Changing a nanobody against a Dickeya barrel protein

The target is the stress-response A/B barrel domain-containing protein from Dickeya.

Target sequence: MLFTFKNPYNWSSPAALEAEEITRSHPLHISEIRGWGCGRNITDRAVAADFVVLGMFDTQQDVAAYLVHSNHQVGVEKWKAIAEWNVVDIDLNSDLSHTYGLLRSLGMAGNNCLEVVGD

Starting nanobody, numbered sequentially along its chain: QVQLVESGGGLVQAGGSLRLSCAASGSISDYDILGWYRQAPGKERELVAAIISPDFKDYADSVKGRFTISRDNAKNTVYLQMNSLKPEDTAVYYCNFGRRIGFFIFRDKYSYWGKGTPVTVSS

Structure prediction before any mutation:
Amino acid sequence: MLFTFKNPYNWSSPAALEAEEITRSHPLHISEIRGWGCGRNITDRAVAADFVVLGMFDTQQDVAAYLVHSNHQVGVEKWKAIAEWNVVDIDLNSDLSHTYGLLRSLGMAGNNCLEVVGD
Amino acid sequence: QVQLVESGGGLVQAGGSLRLSCAASGSISDYDILGWYRQAPGKERELVAAIISPDFKDYADSVKGRFTISRDNAKNTVYLQMNSLKPEDTAVYYCNFGRRIGFFIFRDKYSYWGKGTPVTVSS
């Protein structure tokens, strides 16, 4: 999941800090999440997104349960007000490549089925 | 491997206060997740409070304004201050520690639990 802020929002915005905090808390409330990582962009490249979220799940059914979970939907509402996003889901056991080079740059060590999921 | 030891539970009257402590046997970084969970008889274990990052704490709605989670890095200890206790707060309270491995926090692997400390709030 890659988030890009809409104008005039940035990491100084209270709404951005709230959205980040809610997103970082999801694994505490959503049992289907097996692994979770978040990070802010550190460069000023024109093509860079502002925030990345990586989630690991055992099955696609677990991803579906996560997507409709009420705690996740709170995060969706917060991000929808301040950002746009893109998502890719991959199978770590059969497809180690994906359309975004993001997982390569993050140095992931997971060996379970990974679906990179976010809203 | 981290071992967690809870203390500070017991019997208290409604409206009273307790402070739970959880001592860890190993180093805890600022980006590890530290939390308190509780389980009442016949109920599922539920989140009470967590420290997710140095600047972010999460609380269950039922305890907001009454409970405060904190940490003492020098002592490798996390605390739960429980004020204005209610009979419905009666449960076994468990400390949880989730170690961050690289970019990720994992639910089961590198997640550690204490044995629990019972809290009884009488009416």
């Amino acid at each position: 999941m890659l988030f890009t802020f809409k104008n005039p929002y940035n990491w100084s915005s209270p709404a951005a800090l709230e959205a980040e905090e809610i997103t970082r808390s999801h694994p505490l409330h959503i049992s289907e999440i097996r692994g979770w990582g978040c990070g802010r962009n550190i460069t000023d490249r024109a093509v860079a997104a502002d925030f990345v979220v990586l989630g690991m799940f055992d099955t696609q059914q677990d991803v579906a349960a996560y997507l409709v979970h009420s705690n996740h939907q709170v995060g969706v509402e917060k991000w929808k007000a301040i950002a746009e996003w893109n998502v890719v889901d991959i199978d770590l056991n059969s497809d180690l490549s994906h359309t975004y080079g993001l997982l390569r740059s993050l140095g992931m060590a997971g060996n379970n089925c990974l679906e990179v999921v976010g809203d | 491997q981290v071992q967690l030891v809870e203390s500070g539970g017991g019997l208290v009257q409604a409206g009273g206060s307790l402070r739970l402590s959880c001592a860890a046997s190993g180093s805890i970084s600022d980006y590890d997740i530290l939390g308190w969970y509780r389980q009442a008889p016949g109920k599922e274990r539920e989140l009470v409070a967590a420290i997710i990052s140095p600047d972010f704490k999460d609380y269950a709605d039922s305890v907001k304004g009454r409970f405060t989670i904190s940490r003492d890095n020098a002592k490798n200890t996390v605390y739960l201050q429980m004020n204005s206790l209610k009979p419905e707060d009666t449960a076994v309270y468990y400390c949880n520690f989730g170690r961050r491995i690289g970019f990720f926090i994992f639910r089961d692997k590198y997640s550690y639990w204490g044995k629990g400390t019972p809290v009884t709030v009488s009416s």

All structures and binding effects described here are predicted by computer, and none is measured.

The first step changes the binder by F to Y at position 56, F to I at 103 and F to W at 104. F56, in CDR2, rests on target E21. In CDR3, F103 touches target G37, C38 and L54, and F104 touches W36, L54, M56 and M108. The variant is predicted to bind more tightly than the start and becomes the running best. Y56 keeps E21, I103 keeps only G37, and W104 spans G35, W36, G37, L54 and M56. The broad indole may suit these target strands, though the replacements share the credit. The gain comes despite binder R100 nearing the like-charged target R24.

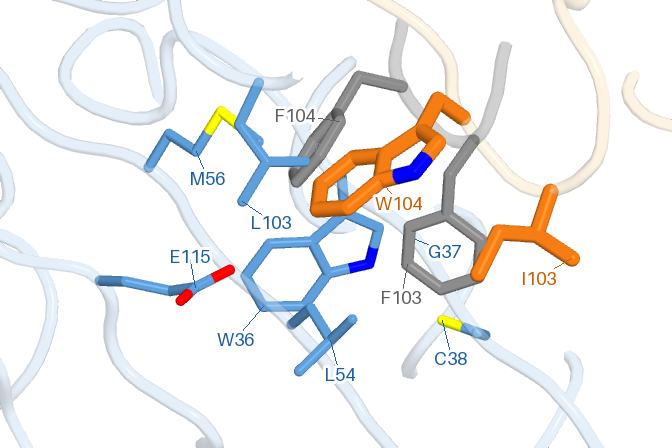
F to W at 104 and F to I at 103 near target W36, G37, L54 and M56, with old side chains gray, new ones orange and target residues blue. In every panel, a dashed line is a polar contact in that particular model; the text goes by what most predictions agree on, which may be fewer bonds.

Next come D to T at position 55, which has no steady target contact, and I to L at 105, which touches target P27 and pairs backbones with W36. With both in the sequence, predicted affinity is about unchanged, and the running best stays. L105 keeps the backbone hydrogen bond but loses P27, while binder F106 leaves target G35 and M56. The backbone bond probably matters more than the lost packing.

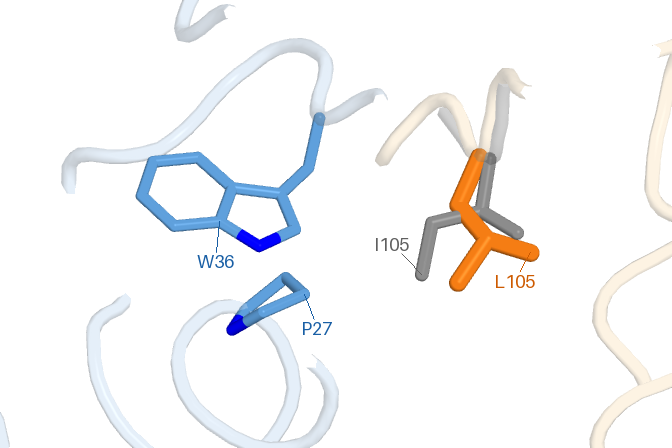
I to L at 105 beside target P27 and W36.

Step three pairs Y to T at position 56, where the ring lies against target E21, with I to M at 101, which makes no lasting contact. Here the pair sharply lowers predicted binding and is dropped. No reliable pose emerges, so contacts cannot explain the result, although losing the ring is a plausible cause.

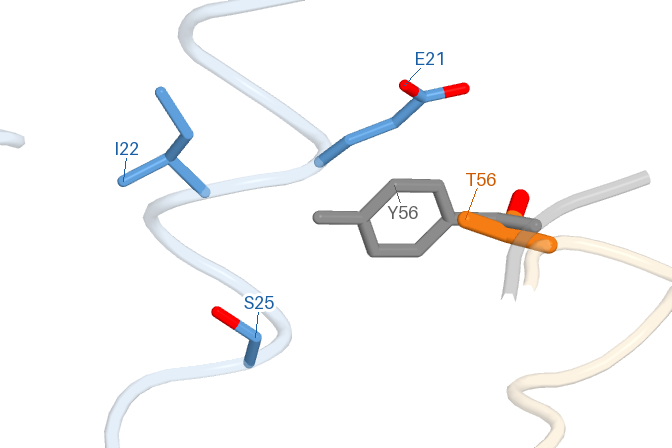
Y to T at 56, overlaid on the earlier pose, with target E21, I22 and S25.

Step four makes D to G at position 58, which hydrogen bonds to target H29, and I to V at the noncontacting 101. Edited this way, the binder is expected to bind far less strongly, so neither is kept. Its placement is uncertain, but glycine cannot supply the side-chain hydrogen bond and may also loosen CDR2.

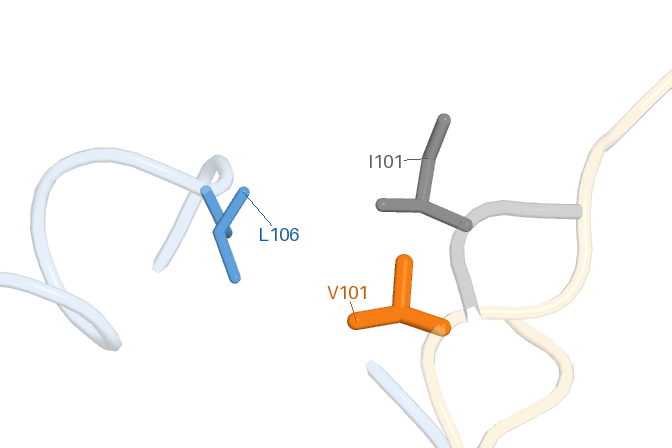
I to V at 101, overlaid on the earlier pose, with target L106.

Step five combines Y to P at position 56, on target E21, with R to H at 107. R107 hydrogen bonds to the target backbone at P27, I30, S31, I33 and R34, and lies against S31 and the like-charged R34. The predicted effect is strongly detrimental, and the running best stands. The pose is unresolved. Histidine is probably too short to reproduce arginine's network, and proline may distort CDR2.

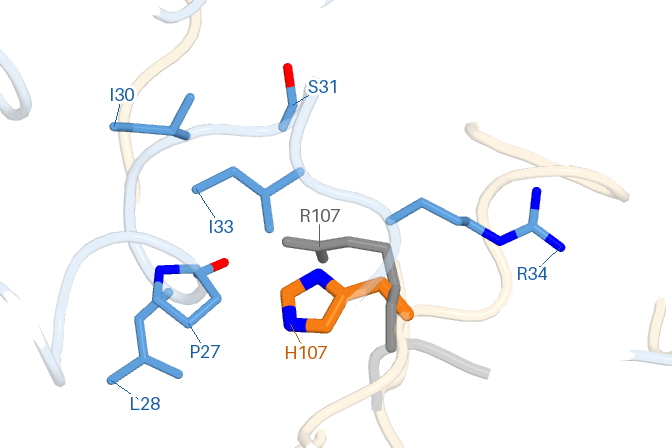
R to H at 107 among target P27, I30, S31, I33 and R34.

Step six makes I to V at position 33, a CDR1 residue touching target L28, and I to L at 105, which meets target P27 and W36. Swap these in and the nanobody ends up a stronger predicted binder, the new running best. V33 still touches L28, and L105 keeps only the W36 backbone bond. Since L105 is part of a neutral pair in step two, valine's fit against L28 is the likelier cause, though no new contact explains it.

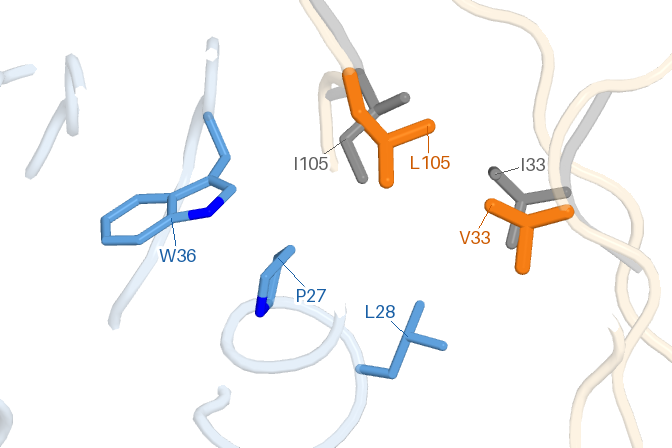
I to L at 105 and I to V at 33 with target P27, L28 and W36.

Step seven changes two CDR3 residues that lack steady target contacts: G to R at position 98 and S to N at 111. The modelled complex is tighter than that of the running best, and both replacements carry forward. R98 lies against target L28 and hydrogen bonds to the backbone of P27, while N111 gains no contact. Binder R107 trades its bonds to target P27 and I30 for packing on target I33 and a salt bridge with target D58, and binder F106 loosens from target G35. Arginine plausibly fills space that glycine leaves empty, but it is not tested alone.

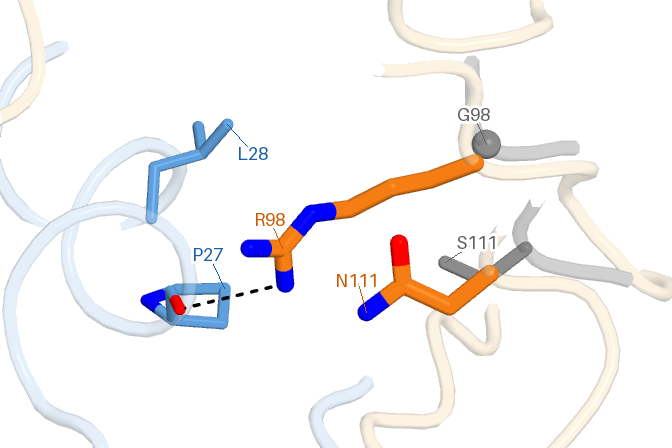
G to R at 98 and S to N at 111 with target P27 and L28.

Step eight makes A to P at position 50, D to Y at 55 and D to L at 108. A50 grazes target L28, D55 grazes target E21, and D108 forms a salt bridge with target R34. Once these are in, predicted affinity is much lower, and all three are discarded. With no dependable pose, the cause stays open: leucine cannot form the salt bridge, and proline could disrupt the binder's strand.

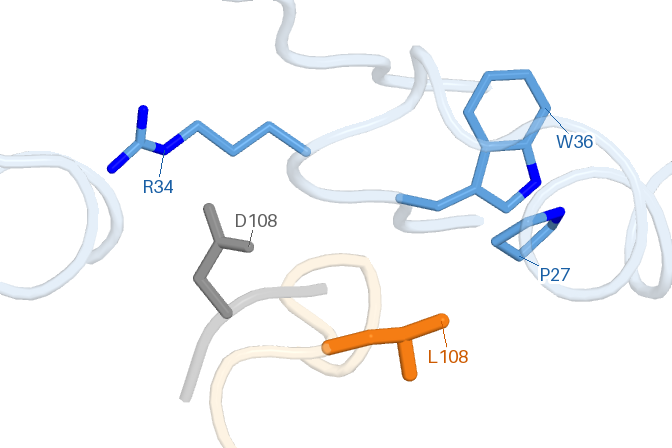
D to L at 108, overlaid on the earlier pose, with target P27, R34 and W36.

Step nine brings L to Y at position 105, backbone-bonded to target W36, and F to R at 106, which brushes target R34 and G35. Here the replacements greatly lower computed binding and are not kept. Y105 retains the backbone bond, R106 reaches target M108, and binder R107 loses its packing on target I33. The backbone bond alone seems insufficient, and extra bulk, or positive charge near target R34, may unsettle the loop.

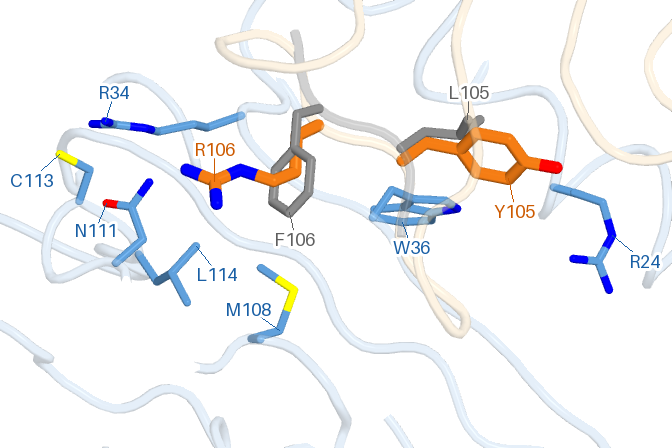
F to R at 106 and L to Y at 105 with target R34, W36 and M108.

Step ten makes I to S at position 52, which sits on target S25 and L28, and L to T at 105, the backbone partner of target W36. So edited, the nanobody is predicted to bind much less strongly, leaving the running best in place. It cannot be placed with confidence. Both replacements remove nonpolar surface, and serine probably covers the target helix poorly.

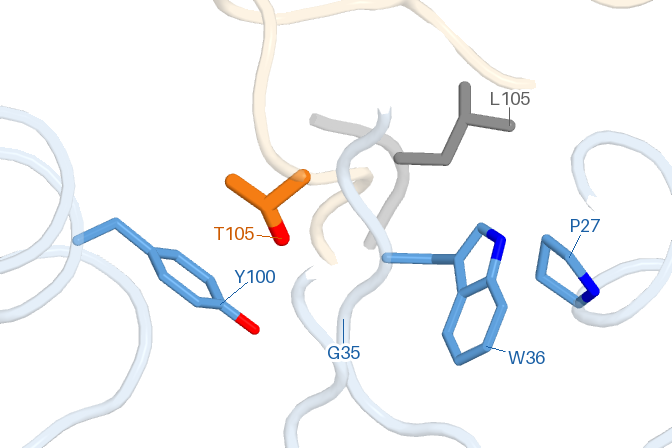
L to T at 105, overlaid on the earlier pose, with target P27, G35 and W36.

Step eleven alters three residues without lasting target contacts: S to T at position 53, I to V at 101 and K to R at 109. The predicted effect is about neutral, and none is carried forward. T53 skims target R24, binder I52 now also meets R24, and R109 hydrogen bonds to the backbone of target S105. These contacts apparently add little. The tolerance of V101 here points to position 58 as the trouble in step four.

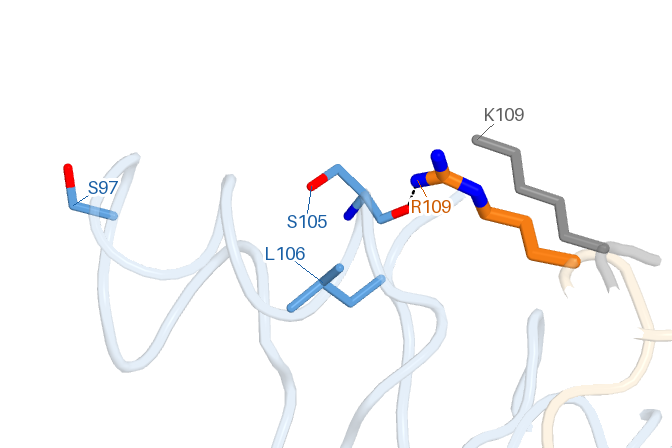
K to R at 109 with target S97, S105 and L106.

Step twelve makes V to A at position 33 and R to L at 98. Both old residues touch target L28, and R98 also bonds to the backbone of P27. Swap these in and the nanobody ends up a weaker predicted binder, so the running best holds. Both new residues still reach L28, but L98 cannot bond to P27. Binder R107 regains its own P27 bond while losing its packing on target I33 and its salt bridge with target D58. Added packing at target H29 and G35 seems not to repay these losses.

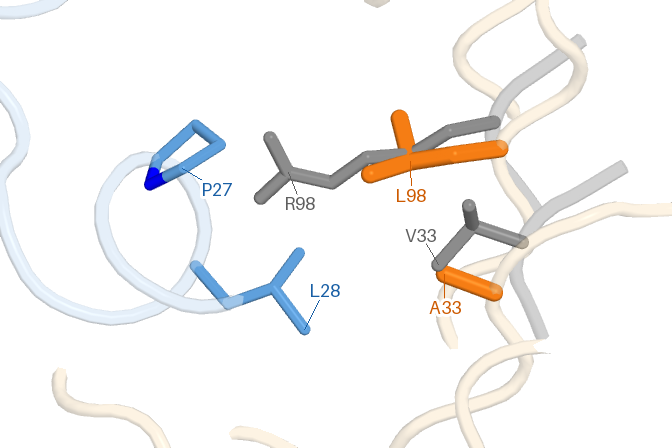
R to L at 98 and V to A at 33 with target P27 and L28.

Step thirteen combines Y to P at position 56, L to A at 105 and F to I at 106. On the target, Y56 touches E21, L105 pairs with W36, and F106 lightly meets R34 and G35. This variant is predicted to bind far less tightly than the running best and is set aside. No trustworthy pose results. Like steps three and five, it removes the ring at 56, which suggests a shared cause without proving one.

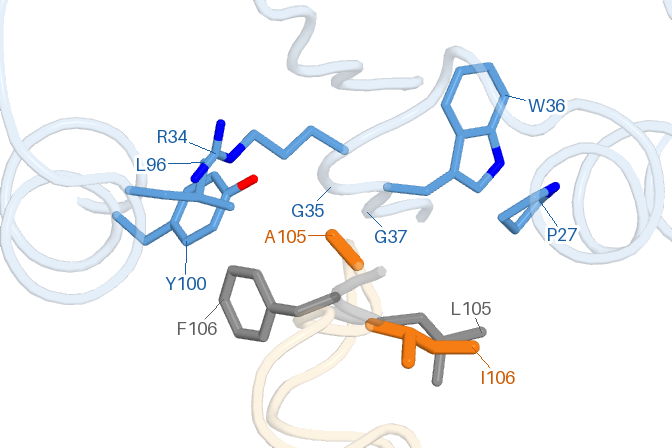
F to I at 106 and L to A at 105, overlaid on the earlier pose, with target R34, G35 and W36.

Step fourteen makes D to Y at position 58, hydrogen bonded to target H29, and I to Y at 103, resting on target G37. With both in place, expected affinity is far lower, and neither is retained. Y58 touches H29 without the hydrogen bond, and Y103 still covers G37. The lost bond is a likely cause, consistent with step four, though Y103 may contribute.

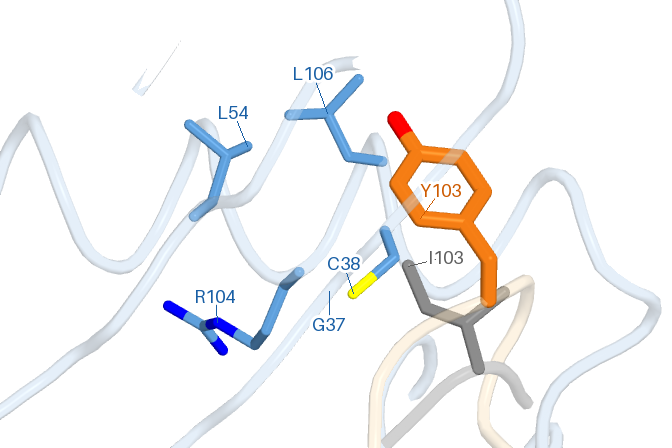
I to Y at 103 with target G37, C38 and L54.

Step fifteen makes G to Y at position 102, which has no steady contact, and I to E at 103, on target G37. Here the pair steeply lowers predicted binding and is dropped. The pose is too uncertain to read. Glutamate may be costly against this nonpolar patch, and the loop may need glycine's flexibility.

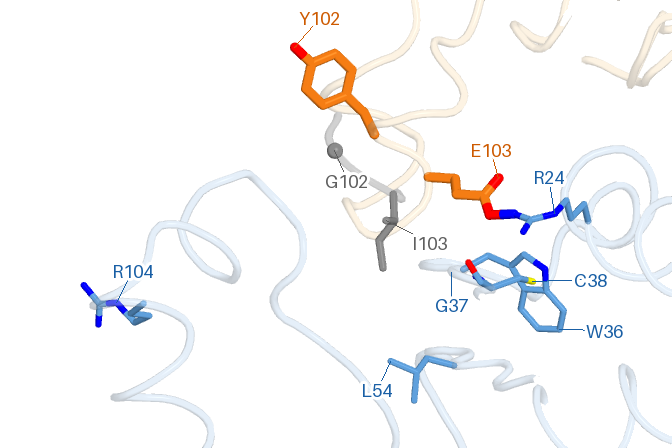
I to E at 103 and G to Y at 102 with target W36, G37, C38 and L54.

The overall best, predicted to bind far better than the start, carries the replacements from steps one, six and seven: QVQLVESGGGLVQAGGSLRLSCAASGSISDYDVLGWYRQAPGKERELVAAIISPDYKDYADSVKGRFTISRDNAKNTVYLQMNSLKPEDTAVYYCNFRRRIGIWLFRDKYNYWGKGTPVTVSS

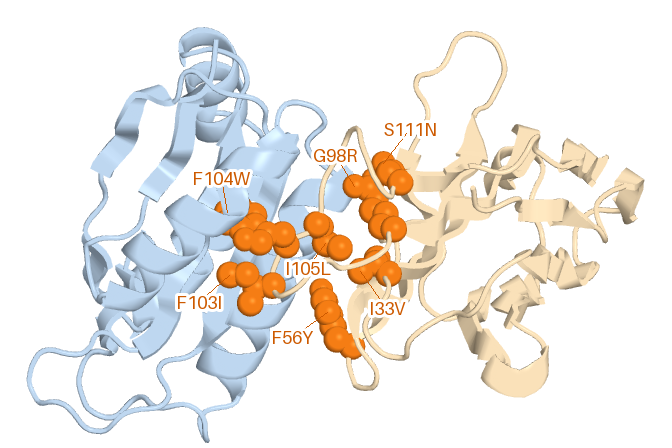
The final complex, with the target pale blue, the binder pale orange and side chains that differ from the start as orange spheres.

Along the target's strands, the predictions favor a CDR3 that pairs backbones with W36 and R34 through binder positions 105 and 107. They favor nonpolar side chains here: isoleucine at 103, a large aromatic at 104, leucine or isoleucine at 105, and phenylalanine at 106. Binder R107 and D108 add salt bridges to target D58 and R34, respectively.

On the helical side, they favor surrounding target L28 with the binder's nonpolar V33, L47 and I52, while binder Y37 and R98 hydrogen bond to the target backbone. A binder aromatic at 56 on target E21 and an aspartate at 58 bonded to target H29 complete the interface. Although every replacement is tested with others, the predictions argue against proline in CDR2, losing the ring at 56, small polar residues at 52 and 105, charges at 103 or 106, and removing the polar contacts of 58, 98, 107 or 108.